# Shaping a minibinder against a cyclic nucleotide-binding protein

A lone tryptophan marks this site on a cyclic nucleotide-binding domain-containing protein from Chloroflexota, beside a long helix bearing methionines and arginines. The binder is a 69-residue pair of helices. Nothing here is measured: structures and outcomes alike come from computation.

Target: MVSPELLRRYPFFSGLDEERLVFLAKAAQEDSVAAGEYFFRDGDTLNNLYILMDGEVAITATLPTKGREIVLSSINPGEVFAWSALVPPYQATSAAKAVSPCRVVALDCAPLRTRFAEDHTFGYVIMAQLAQVMRDRIRAMRMETIACLAD

Starting binder: MIYFLLRMVRDLQQVLKVLIEWARRAKNPKYRKLLKEFERESEEIEREIERDFREYEERERRRRRRRAS

Substitutions are always in the binder, and three-letter names denote target residues unless marked otherwise. Each mutant is made from, and compared with, the current lead, the best design so far.

## Around Trp83 and the Tyr124 patch

Problem: What follows from changing aspartate 11 to glutamate, arginine 25 to asparagine and glutamate 48 to lysine? The originals respectively graze Thr93 and Met134, rest on His120, and pair with Arg142.

Solution: The set is predicted to be neutral and is not kept. Glutamate 11 hydrogen-bonds to Trp83 and Ser84, but the His120 contact and position 48's salt bridge disappear, so gains and losses may cancel.

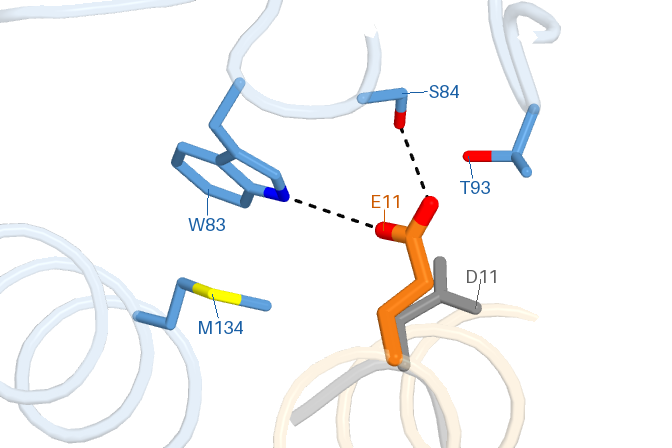
Aspartate 11 to glutamate near Trp83, Ser84 and Met134, with the old side chain gray, the new orange and target residues blue. Throughout, dashed lines are the polar contacts of just the one model drawn; only those that persist from model to model count as bonds in the text.

Problem: Tryptophan 22, in the first helix, lies against Phe116, His120, Gly123 and Met127. What if it becomes phenylalanine?

Solution: This mutant is predicted to bind more tightly and becomes the lead. Phenylalanine keeps those neighbors and adds Tyr124, perhaps because the smaller ring settles closer.

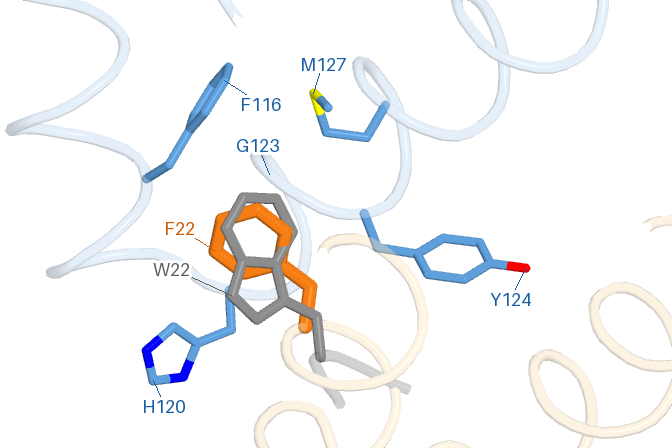
Tryptophan 22 to phenylalanine among Phe116, His120, Tyr124 and Met127.

Problem: How does the binder take valine 9 to glutamate, leucine 19 to phenylalanine and tyrosine 31 to isoleucine? Valine touches Ile138; leucine meets Tyr124, Met127 and Ala128; tyrosine, from the second helix, meets Tyr124.

Solution: Predicted affinity is far lower, and no reliable binding arrangement emerges. A charge against Ile138 or crowding at position 19 could be responsible.

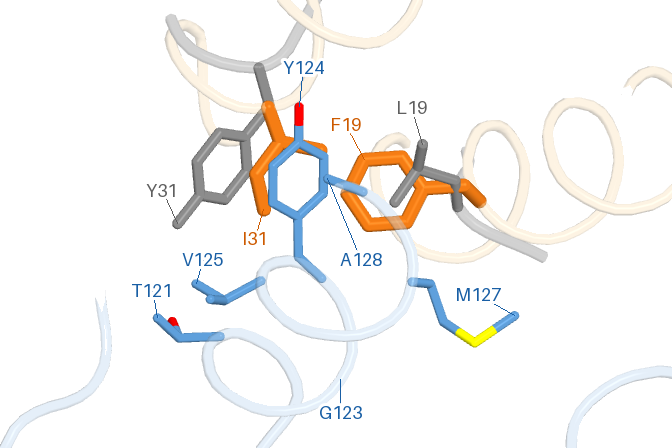
Leucine 19 to phenylalanine and tyrosine 31 to isoleucine near Tyr124 and Met127, overlaid on the earlier pose.

Problem: Aspartate 11 only brushes Val87, Thr93 and Met134, while tyrosine 31 leans on Tyr124. What about aspartate 11 to glutamine with tyrosine 31 to arginine?

Solution: Predicted affinity increases, and both carry forward. Glutamine hydrogen-bonds to Trp83 and Ser84, arginine retains Tyr124, and binder Gln14 bonds to the Pro88 backbone. A longer, uncharged polar group plausibly suits this partly hydrophobic spot, though neither substitution is tested alone.

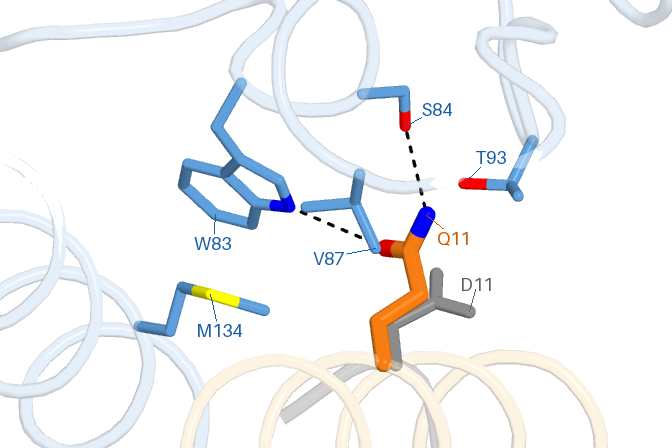
Aspartate 11 to glutamine beside Trp83, Ser84 and Val87.

Problem: What comes of glutamine 11 to glutamate, arginine 25 to lysine and glutamate 41 to isoleucine? These positions currently bond to Trp83 and Ser84, touch His120, and form salt bridges with Arg135 and Arg139, respectively.

Solution: The predicted effect is negative. Glutamate 11 keeps the hydrogen bonds and lysine keeps His120, but isoleucine merely rests on Arg135, and the Pro88 bond goes. Lost charge pairing or a partly buried acid may be the cost.

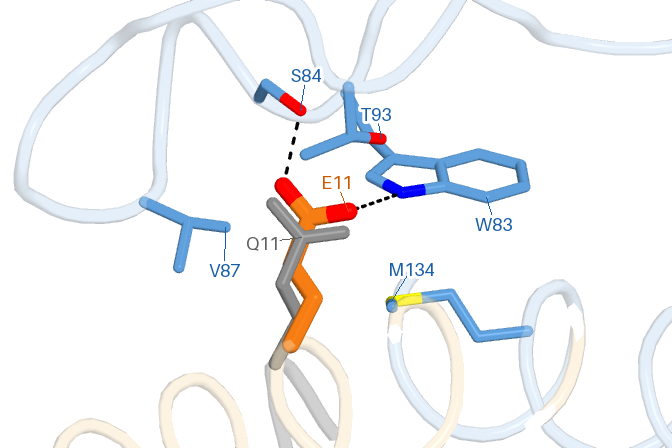
Glutamine 11 to glutamate beside Trp83, Ser84 and Met134.

## The strands and the long helix

Problem: Phenylalanine 4 sits against Leu72, Ser94 and Met141. How does tyrosine compare?

Solution: Predicted affinity is essentially unchanged, so phenylalanine stays. Tyrosine contacts Ala61, Leu72 and Thr93 without a hydrogen bond, so its hydroxyl seems to add little.

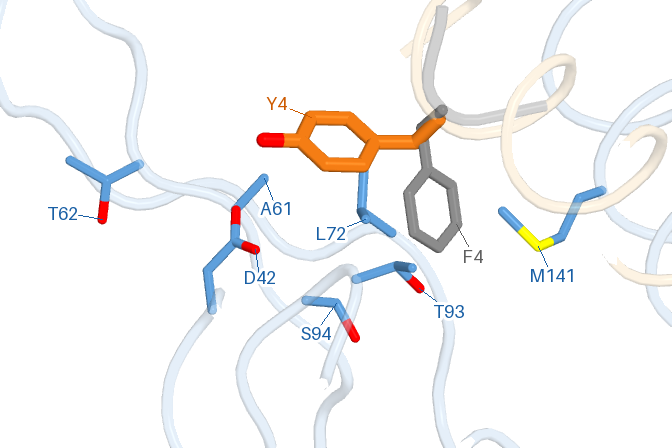
Phenylalanine 4 to tyrosine near Ala61, Leu72 and Thr93.

Problem: Leucine 16 skims Ala131, leucine 19 nestles against Tyr124, Met127 and Ala128, and arginine 25 meets His120. What happens with leucine 16 to phenylalanine, leucine 19 to arginine and arginine 25 to histidine?

Solution: The mutant is predicted to bind much more weakly, in a different orientation. Phenylalanine moves to Leu72 and Met141, arginine bonds to the backbone of Val71 and Leu72, and histidine finds no stable partner. The hydrophobic patch probably rejects a charge at position 19.

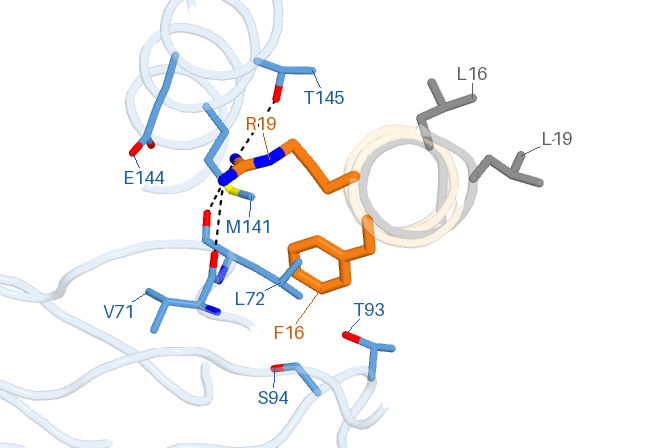
Leucine 19 to arginine and leucine 16 to phenylalanine near Val71, Leu72 and Met141, with the old binder overlaid on the new pose.

Problem: What do arginine 7 to histidine, leucine 12 to valine and aspartate 52 to leucine do? Arginine pairs with Asp42 and aspartate with Arg142; leucine lies among Ala131, Met134, Arg135 and Ile138.

Solution: Predicted affinity decreases sharply, and the binder cannot be placed with confidence. Removing salt-bridge partners while shortening a central hydrophobic residue may be too much at once.

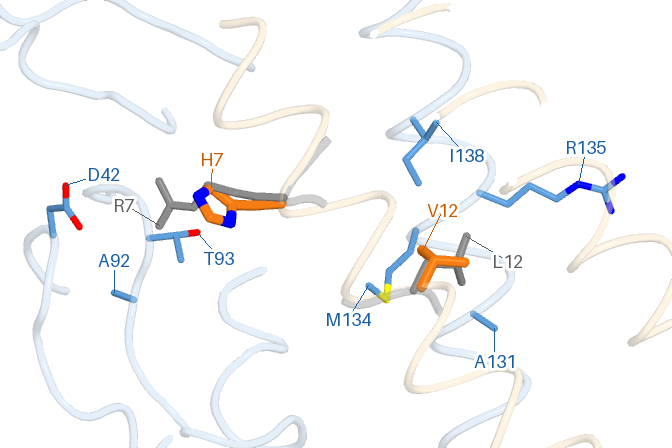
Leucine 12 to valine and arginine 7 to histidine near Asp42, Met134 and Ile138.

Problem: Valine 9 touches Ile138, glutamine 11 bonds to Trp83 and Ser84, and phenylalanine 38 covers Ala131, Gln132 and Arg135. How do valine 9 to alanine, glutamine 11 to glutamate and phenylalanine 38 to tryptophan fare?

Solution: They are predicted to be strongly deleterious. Alanine hardly reaches Ile138, tryptophan trades Arg135 for Ala128, and the bonds to Trp83, Ser84 and Pro88 vanish. Since glutamate 11 bonds in other mutants, altered packing may displace it here.

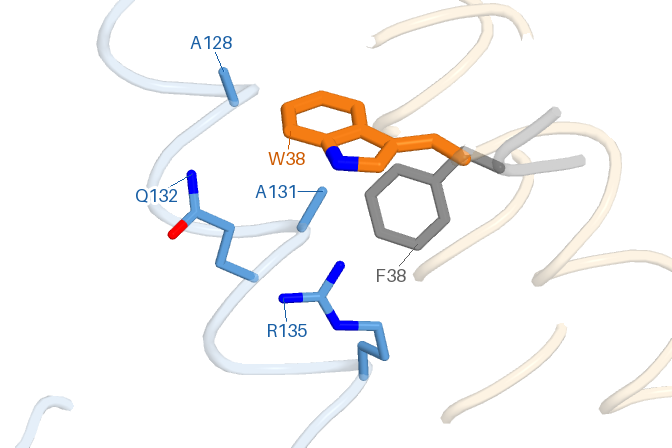
Phenylalanine 38 to tryptophan over Ala128, Ala131, Gln132 and Arg135.

Problem: Alanine 23 has no lasting target contact, and arginine 63 just grazes Asp151. What about alanine 23 to asparagine with arginine 63 to tryptophan?

Solution: The predicted effect is negligible, and the lead stands. Asparagine reaches Tyr124 while tryptophan finds no partner; both positions look peripheral.

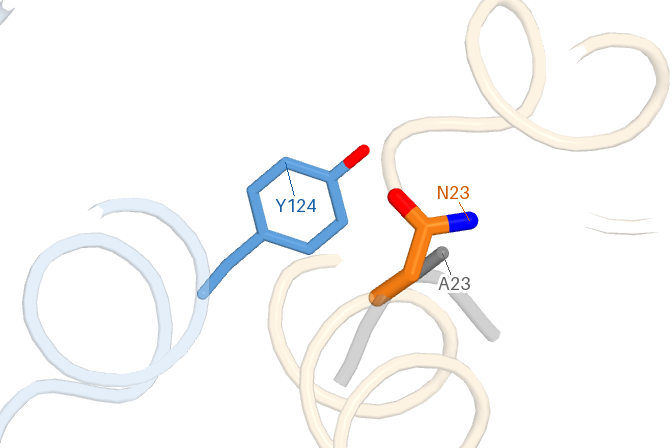
Alanine 23 to asparagine beside Tyr124.

Problem: Arginine 7 pairs with Asp42 and touches Thr93, and isoleucine 49 rests on Arg142. What results from arginine 7 to leucine and isoleucine 49 to tyrosine?

Solution: Predicted affinity is much lower. Leucine cannot make the salt bridge, and although tyrosine still meets Arg142, the second helix loses contacts with Tyr124 and Ala131. Either the missing charge or the added bulk could unsettle the fit.

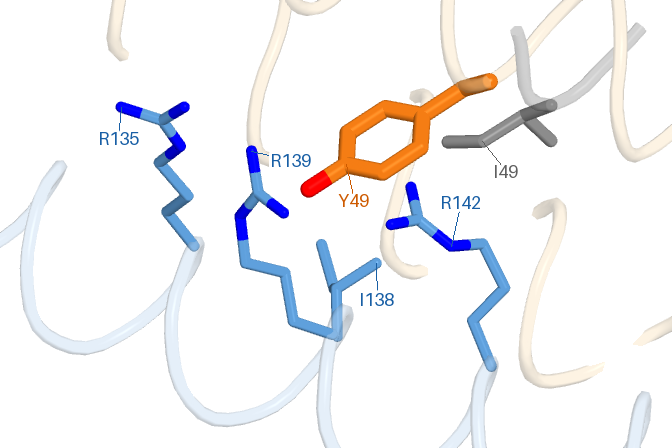
Isoleucine 49 to tyrosine near Arg139 and Arg142, with the old binder overlaid on the new pose.

## Along the first helix

Problem: What is the effect of leucine 19 to histidine with arginine 25 to lysine? Leucine contacts Tyr124, Met127 and Ala128, and arginine His120.

Solution: The predicted effect is strongly negative. Both keep their neighbors, and histidine even hydrogen-bonds to the backbone of Tyr124 and Ala128. Those bonds probably fail to repay burying a polar ring.

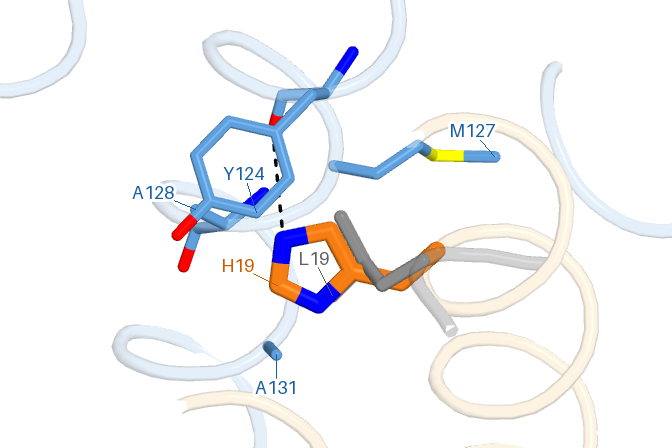
Leucine 19 to histidine against Tyr124, Met127 and Ala128.

Problem: Isoleucine 2 and alanine 26 lack steady partners, while arginine 25 touches His120. What follows from isoleucine 2 to tyrosine, arginine 25 to lysine and alanine 26 to leucine?

Solution: Predicted affinity is higher, and this mutant takes the lead. Tyrosine reaches Thr145 and Leu149, leucine meets His120 and Thr121, and lysine retains His120. Extra packing at both ends of the helix is the likely benefit.

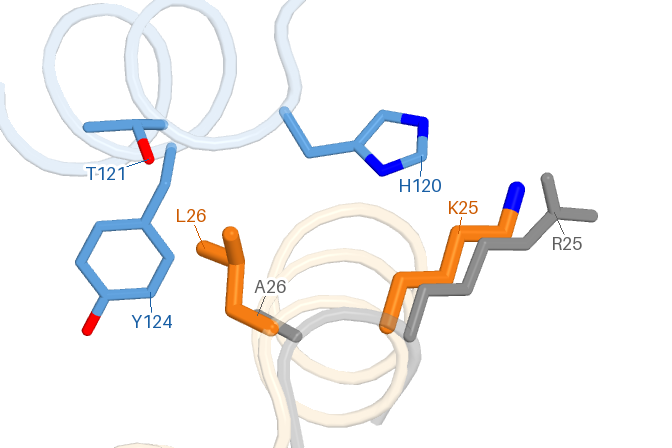
Alanine 26 to leucine and arginine 25 to lysine near His120 and Thr121.

Problem: How do tyrosine 3 to aspartate, phenylalanine 4 to glutamine and serine 69 to asparagine fare? Only the phenylalanine contacts the target, now at Ala61 and Leu72.

Solution: The set is predicted to be beneficial and is kept. Glutamine retains Ala61 and hydrogen-bonds to Asp42, while binder Met1 gains Leu72. The new bond may help, though the other substitutions, still out of contact, could act indirectly.

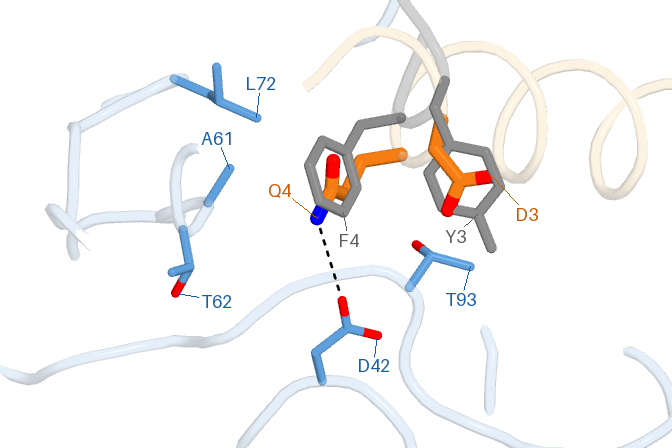
Phenylalanine 4 to glutamine and tyrosine 3 to aspartate near Asp42, Ala61 and Leu72.

Problem: Glutamine 4 bonds to Asp42, leucine 19 occupies the Tyr124 patch, and leucine 34 has no target partner. What about glutamine 4 to tyrosine, leucine 19 to methionine and leucine 34 to aspartate?

Solution: Predicted affinity decreases. Methionine keeps leucine's neighbors and aspartate makes no contact. Tyrosine settles against Leu72, Thr93, Ser94 and Met141 but forfeits the Asp42 bond, and binder Met1 loses Ile70 and Leu149; either loss may contribute.

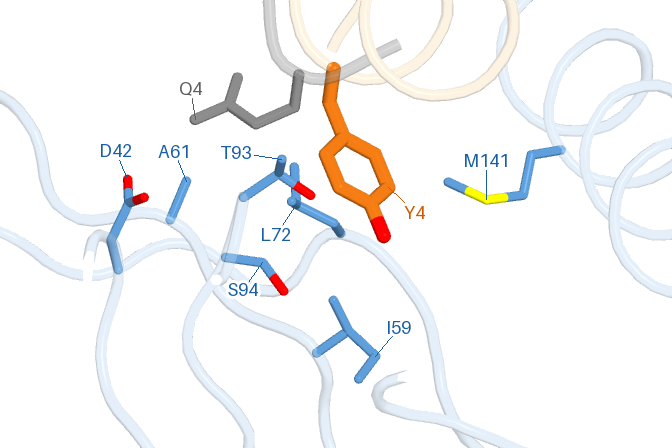
Glutamine 4 to tyrosine near Asp42, Leu72 and Met141.

Problem: What does leucine 19 to methionine do alone, where leucine meets Tyr124, Met127 and Ala128?

Solution: This mutant is predicted to bind more weakly and is dropped. Methionine has the same neighbors, so contacts explain little; leucine's branched, less flexible shape may fit better.

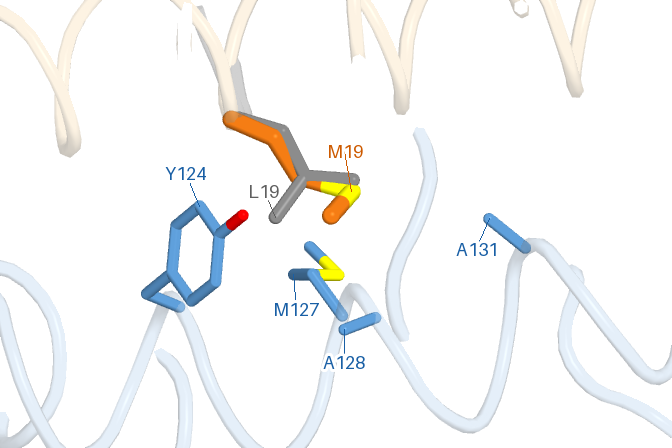
Leucine 19 to methionine against Tyr124, Met127 and Ala128.

## The whole interface

The best design is the lead that gained glutamine 4. Its modelled interface is confident, and it is predicted to bind far more tightly than the start.

Final binder: MYDQLLRMVRQLQQVLKVLIEFARKLKNPKRRKLLKEFERESEEIEREIERDFREYEERERRRRRRRAN

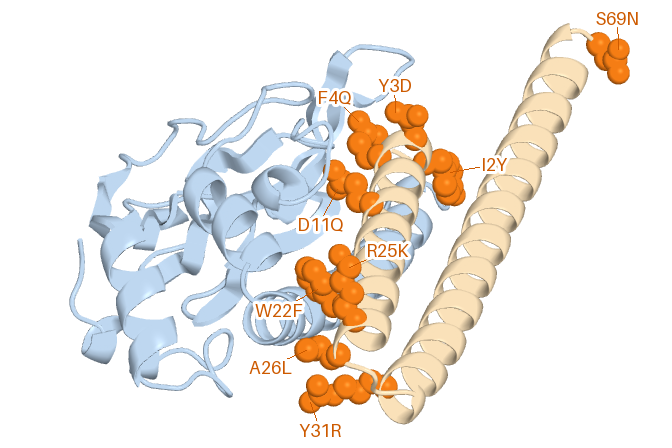
The final complex, with the target pale blue, the binder pale orange and side chains that differ from the start as orange spheres.

The predictions favor a hydrophobic stripe on the binder's first helix: Leu5, Met8, Val9, Leu12, Val15 and Leu19, against the target's long helix. Leucine at 19 outperforms methionine, and phenylalanine at 22 outperforms tryptophan. Binder Tyr2 and Leu26, introduced together, extend the stripe.

Alongside it, the favored design places glutamine 11 at Trp83 and Ser84, and glutamine 4 and arginine 7 at Asp42. Its second helix lays phenylalanine 38 over Ala131 and presents acids at 41, 48 and 52 to Arg135, Arg139 and Arg142.

The predictions argue against polar or bulky residues at 19, shrinking the stripe, and giving up the salt bridges at 7, 41 and 52, although these warnings rest on combined substitutions.